Design review of a minibinder against the MyTH4 domain of human myosin-VIIb

Target sequence: YSCEPLRQPLLKRVHANVDLWDIACQIFVAILRYMGDYPSRQAWPTLELTDQIFTLALQHPALQDEVYCQILKQLTHNSNRHSEERGWQLLWLCTGLFPPSKGLLPHAQKFIDTRRGKLLAPDCSRRIQKVLRTGPRKQPPHQVEVEAAE

Starting binder, 75 residues: MSERTRQAELKAKRLAADELGDSIVYSNRARSREIPGGVLVNLQVYFRNPDGERLNKLFRYNSATGEFTAEELPQ

The two are predicted to dock like this:
């Protein structure tokens, strides 16, 4: 858990890609803003923040595991209750859009399974199973989904 | 709004989100009424489905029975 922007992507394969490097760092700032962990001069509508997090990840599959890792990072050792609740909302939205890769899937499932006391955790597990069957979505979360996570 | 009503509206939105899937949503409006044993939620959604069709649907959720239905509204 951190309130500071990333200096670099979390995953080596994203770090090695110049075009994706900046996008991954921008996604983390949007995650911090969504969670209320980043000082902002203006309020951002929730839908604008979720578009900033997920739109390019849907277009660039190499970013999908990076997004999962960034959210799981923010849910690890997070003692801020409001921030943690909003982090779980992001995970819930993410699990409806694209699955973790084969290599990440066991780690993401274990993370969720060890936290069954969190309100959205059972749904995240179910949504991963569904999106594995259906494949990734084309559109980021719409307003009904954003409200449904809250 | 009561916590019971808030939770019923959230449940209706979660169920509607499963049906809407990869749609483009233009607007949504929830209206709720308390009944014996629960809450009735009417969720109207105006959207474009993945086939490009523009639809106006009314989702109804009854928290007392768990019943959830969807119907297309006339234009």
């Amino acid at each position: 858990y951190s309130c500071e922007p990333l200096r670099q992507p979390l995953l080596k394969r994203v770090h090695a890609n110049v075009d994706l490097w900046d996008i991954a760092c921008q996604i983390f700032v949007a995650i911090l803003r969504y969670m209320g962990d980043y000082p902002s001069r203006q309020a951002w509508p929730t839908l604008e923040l979720t578009d900033q997090i997920f739109t390019l990840a849907l277009q660039h599959p190499a970013l999908q595991d990076e997004v999962y890792c960034q959210i799981l990072k923010q849910l690890t050792h997070n003692s801020n209750r409001h921030s943690e609740e909003r982090g779980w909302q992001l995970l819930w939205l993410c699990t409806g859009l694209f699955p973790p890769s084969k290599g990440l899937l066991p780690h993401a499932q274990k993370f969720i399974d060890t936290r069954r006391g969190k309100l959205l955790a059972p749904d995240c597990s179910r949504r991963i199973q569904k999106v594995l069957r259906t494949g990734p979505r084309k559109q980021p979360p719409h307003q009904v989904e954003v409200e449904a996570a809250e | 709004m009561s916590e019971r009503t808030r939770q019923a509206e959230l449940k209706a939105k979660r169920l509607a989100a499963d049906e809407l899937g990869d749609s483009i949503v233009y607007s949504n409006r929830a209206r709720s009424r308390e009944i014996p044993g629960g809450v009735l939620v009417n969720l109207q959604v105006y959207f474009r489905n993945p086939d490009g069709e523009r639809l106006n649907k009314l989702f109804r959720y009854n928290s007392a029975t768990g019943e959830f239905t969807a119907e297309e509204l006339p234009q």

The site centers on a target helix running from Q143 to A149, with a loop containing R137, K138, Q139 and H142 before it and E150 after it. Target residues W92, L120, D123, R126, R127 and K130 lie nearby. The binder meets this surface with its first helix, the loop that follows and side chains from its first two strands. In that loop, binder D22 forms a salt bridge with target R137 and hydrogen bonds to the backbone of K138 and Q139. All structures and effects on binding here are computed predictions, not measurements.

The first design makes R14P and R33Q in the starting binder, the initial incumbent. R14, in the first helix, rests against target W92 and A148 and hydrogen bonds to the A148 backbone, while R33, in the first strand, has no stable target contact. This variant probably binds far less strongly. P14 keeps only the packing against A148, and binder L10 leaves target E150. Proline lacks arginine's reach and tends to disrupt a helix, so it is the likelier cause, although it is not tested alone.

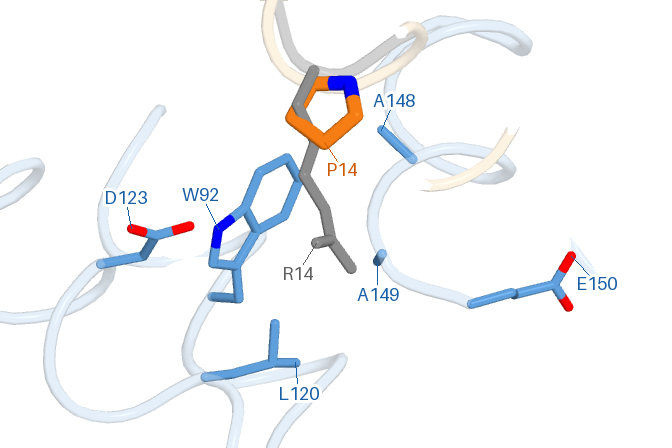
R14P near target W92, L120, D123, A148, A149 and E150, with the old side chain in gray, the new one in orange and target residues in blue. These views use one predicted model apiece and draw its polar contacts as dashes; the text counts only contacts that most of the models share.

The next design combines G21L and V25Q. The backbone of loop residue G21 hydrogen bonds to target R137 and H142, and V25, in the first strand, lies against target H142 and V144. With both in place, the modelled binder appears to fall far short of the incumbent. L21 retains the bond to R137 but not to H142, and Q25 has no lasting contact. The loop may need glycine's flexibility, or polar glutamine may be a poor partner for V144, or both.

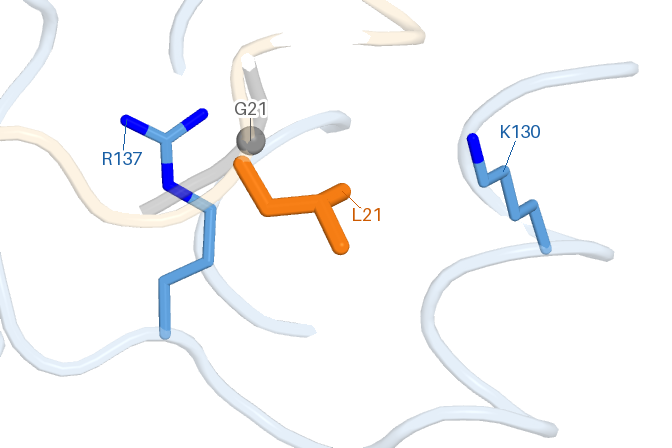
G21L with target K130 and R137.

Y46R changes a second-strand residue that has no persistent contact with the target. Binding is expected to decrease relative to the incumbent. R46 does not engage the target either, but binder R14 loses target W92 and binder L10 shifts from target E150 to A148. The effect is presumably indirect, perhaps through the way the sheet supports the helix.

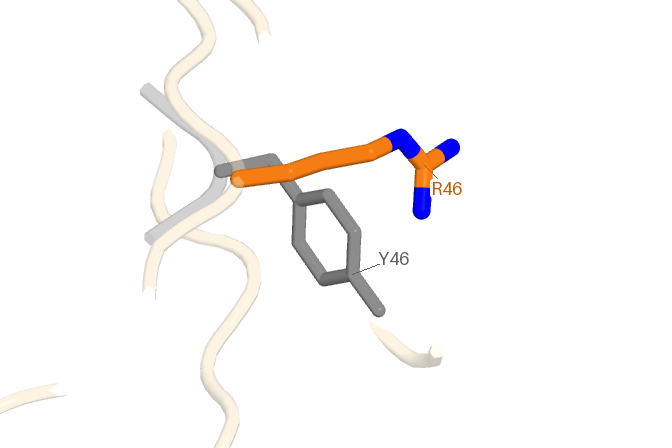
Y46R, with no target residue close enough to draw.

K13L and N28Y come next, together. In the first helix, K13 lies against target E147 and A148 and forms a salt bridge with E147, while N28, in the first strand, touches target V144. Per the model, the pair probably lowers affinity sharply. L13 contacts V144 and A148 without the salt bridge, and Y28 touches only V144. Binder L20 comes off target H142 and V144, and binder K11 pairs with target D123 while approaching the like-charged R126. Neither mutated residue holds E147, and the helix seems to settle in a poorer position.

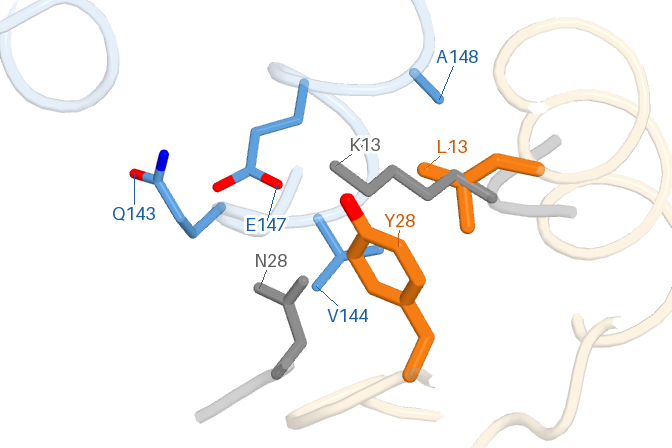
K13L and N28Y with target Q143, V144, E147 and A148.

Another design takes N28Y alone, replacing the asparagine beside target V144. The computed verdict is impaired binding. Y28 spreads across target Q143, V144 and E147 and hydrogen bonds to E147, but binder R14 loses target W92. The larger ring may gain its local contacts at the expense of the fit elsewhere.

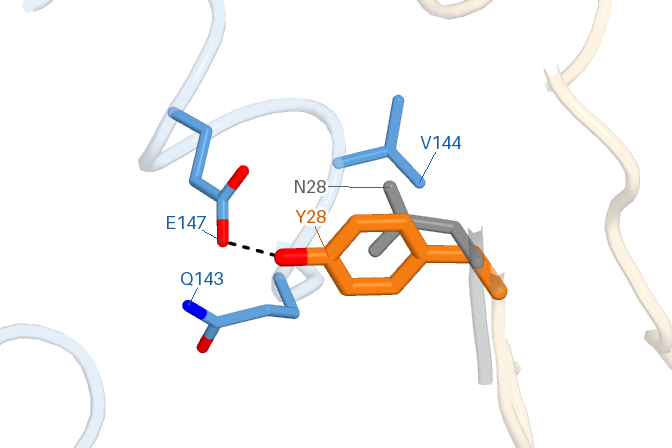
N28Y with target Q143, V144 and E147.

N28Y is then paired with A30V. N28 touches target V144, whereas A30, on the same strand, makes no regular contact. This variant is predicted to bind less strongly than the incumbent. Y28 makes the same contacts as it does alone, V30 stays off the target, and binder G21 loses its backbone hydrogen bond to target H142. Again, a local gain may be offset at a distance.

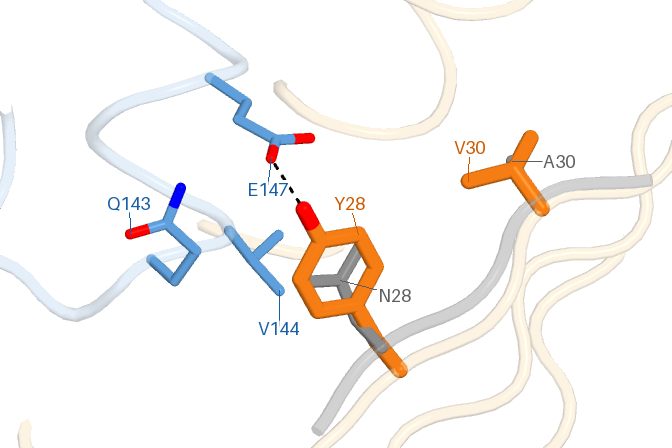
N28Y and A30V with target Q143, V144 and E147.

R33Q and Y46H alter the first and second strands, at positions with no stable target contact. With these in place, the modelled binder appears to slightly outbind the incumbent, and both mutations are carried forward. Neither new side chain engages the target, though binder L10 adds a contact with target A148. A small adjustment of the fold could be responsible, but neither mutation can be credited separately.

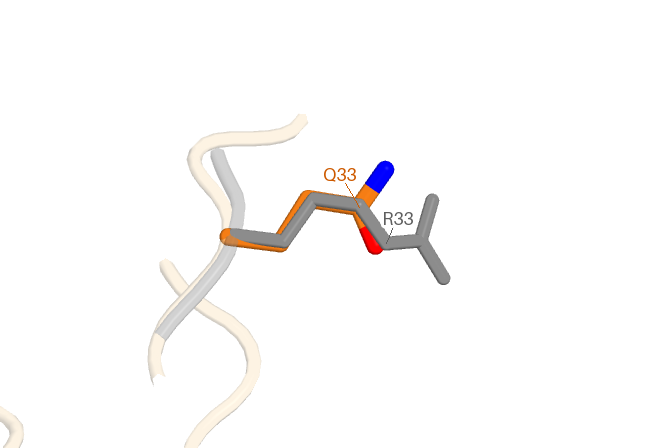
R33Q, with no target residue near enough to show.

On this new incumbent, N28Y again replaces the asparagine that touches target V144. Binding is expected to decrease. Y28 covers target Q143, V144 and E147 and hydrogen bonds to E147, while binder K13 and V45 lose V144 and binder R14 loses target W92. The ring may be crowding its neighbors away from V144.

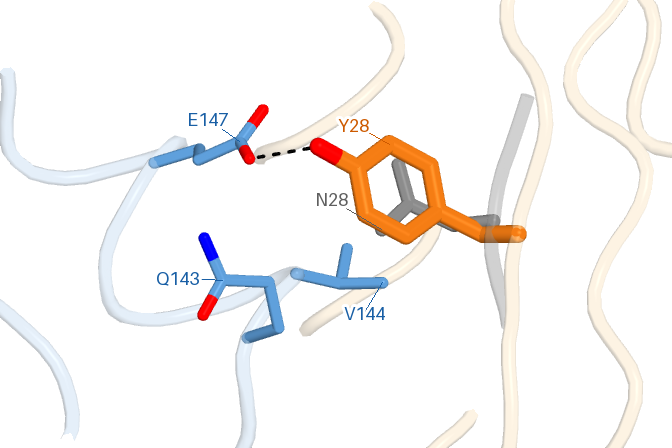
N28Y beside target Q143, V144 and E147.

The following design makes K13V and V45W. In the incumbent, K13 contacts target V144, E147 and A148, with its salt bridge to E147, and V45 reaches V144 from the second strand. Per the model, affinity probably drops a great deal. V13 touches only A148, and W45 stays on V144. Binder L10 loses target E150, binder L20 loses V144, and binder D18 loses a salt bridge with target R126, which binder K11 now approaches. Valine's weak helix preference, the missing charge or tryptophan's bulk could each contribute.

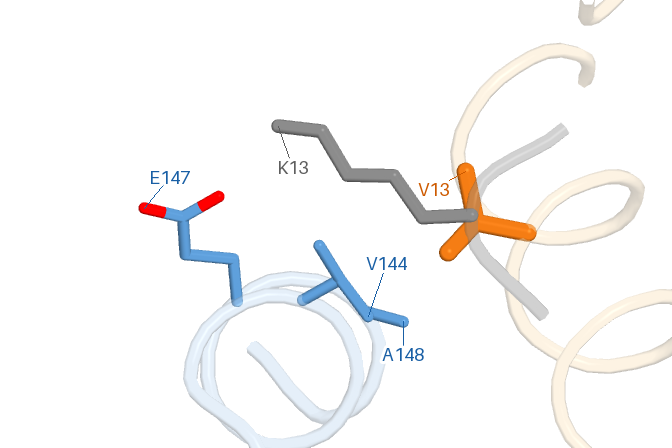
K13V with target V144, E147 and A148.

L10D and A17Y both fall in the first helix, where L10 lies against target A148 and E150 and A17 just grazes target V144 and E145. The computed verdict is severe impairment. No reliable bound arrangement emerges, so the new contacts cannot be read. Aspartate could be repelled by this acidic stretch, and tyrosine may not fit where alanine sits.

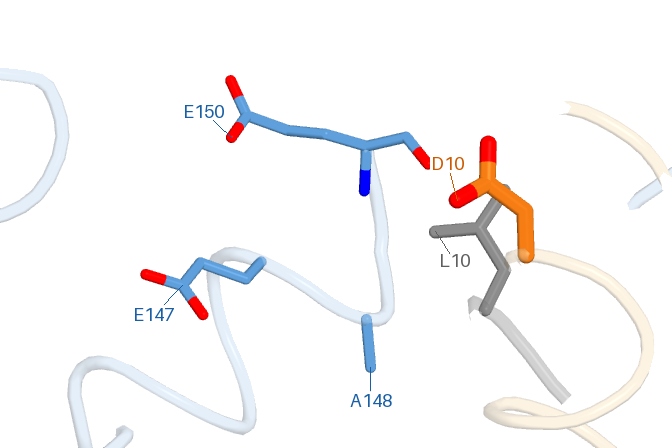
L10D with target E147, A148 and E150.

K13R and R14Y change adjacent helix residues. K13 contacts target V144, E147 and A148, and R14 contacts target W92 and A148. This variant is predicted to bind less strongly. R13 preserves the lysine's contacts, including the salt bridge. Y14 keeps A148 and the hydrogen bond to its backbone but trades W92 for target L120, and binder N28 gains hydrogen bonds to target Q143 and E147. Losing the arginine against W92 is a plausible cause, though the mutations are not separated.

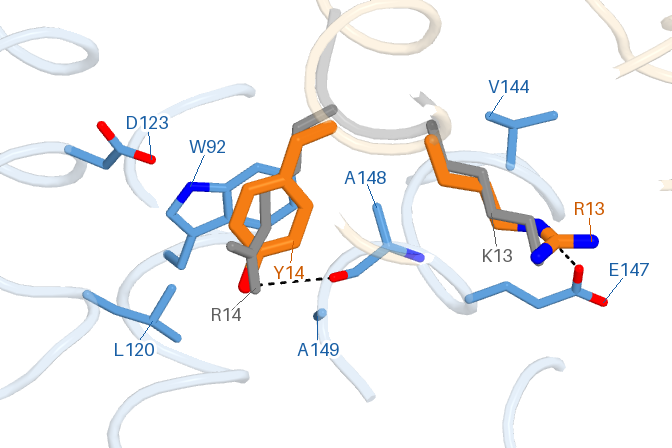
R14Y and K13R with target W92, L120, D123, V144, E147, A148 and A149.

G37D, in a loop, and R54K, in the third strand, replace residues with no lasting target contact. With both in place, the modelled binder appears to roughly match the incumbent, which is retained. The new residues also stay clear of the target, which probably explains the tolerance. Binder K13 loses target V144 at no evident cost.

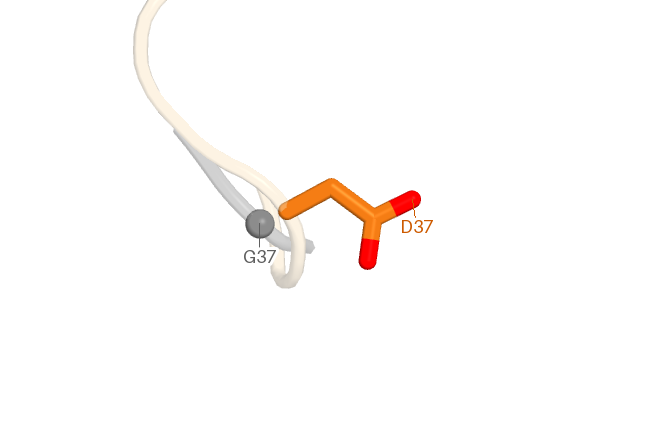
G37D, with no target residue within drawing range.

A30V is tried alone, at a first-strand position that does not regularly touch the target. Binding is expected to increase slightly, and the mutation joins R33Q and Y46H in the incumbent. V30 makes no stable target contact, and binder K13 loses target V144, so the contacts do not explain the gain. Valine's preference for strands may help steady the sheet.

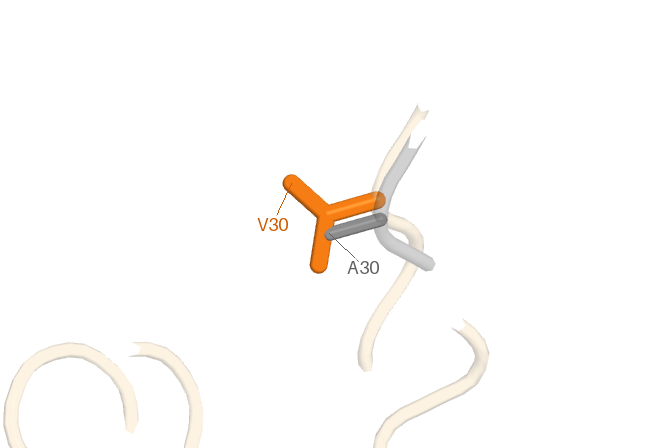
A30V, with no target residue close enough to appear.

K13L and N28Y are applied to this incumbent, in which K13 lies against target E147 and A148, forming the E147 salt bridge, and N28 touches target V144. Per the model, the pair probably boosts affinity, and it is kept. L13 rests on E147 and A148, while Y28 covers target Q143 and V144 and hydrogen bonds to E147. Binder R6 now forms salt bridges with target E147 and E150, and binder R14 keeps target W92 while adding a hydrogen bond to the E150 backbone. R6 and Y28 may together replace the lysine as partners for E147. The same pair fares far worse in the starting binder, so its benefit appears to depend on some or all of A30V, R33Q and Y46H.

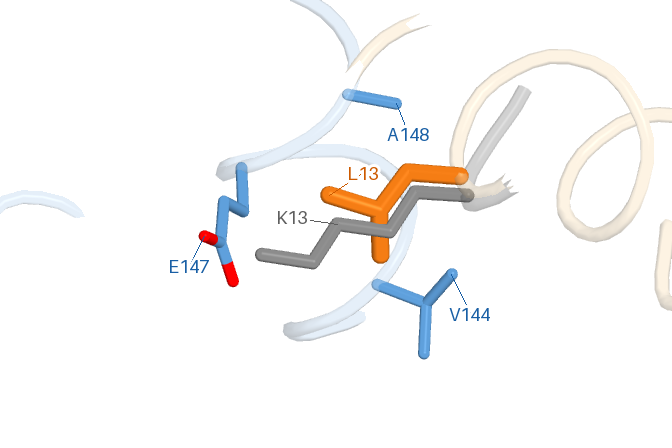
K13L with target V144, E147 and A148.

The best design overall carries K13L, N28Y, A30V, R33Q and Y46H. Its interface is modelled with confidence, and it is predicted to bind far better than the starting binder.

Final sequence: MSERTRQAELKALRLAADELGDSIVYSYRVRSQEIPGGVLVNLQVHFRNPDGERLNKLFRYNSATGEFTAEELPQ

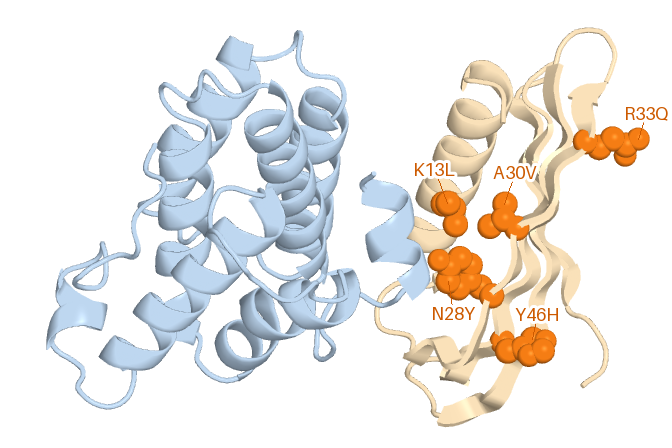
The final complex, with the target in pale blue, the binder in pale orange and side chains that differ from the start as orange spheres.

The predictions favor a binder that covers target V144 and A148 with nonpolar side chains and complements the charges around them. Binder L20, V25 and V45 gather around V144, L10 and L13 lie along the E147 to E150 stretch, and small A17 sits against target E145. Binder R14 spans target W92 and the backbone of A148 and E150. Binder R6 meets the acidic E147 and E150, while binder D18 and D22 meet the basic target residues R126, R127 and R137. Glycine at binder position 21 goes with a loop whose backbone bonds to both R137 and H142.

Leucine at binder position 13 and tyrosine at 28 are favored only as a pair, and only in the design that already has V30, Q33 and H46. The predictions disfavor Y46R, and N28Y with K13 still present. They also argue against proline or tyrosine at 14, aspartate at 10, valine at 13, glutamine at 25 and bulky residues at 17, 21 or 45, although each of these is seen only alongside another mutation. Arrangements that pull binder R14 off target W92, or bring binder K11 close to target R126, consistently accompany weaker predicted binding.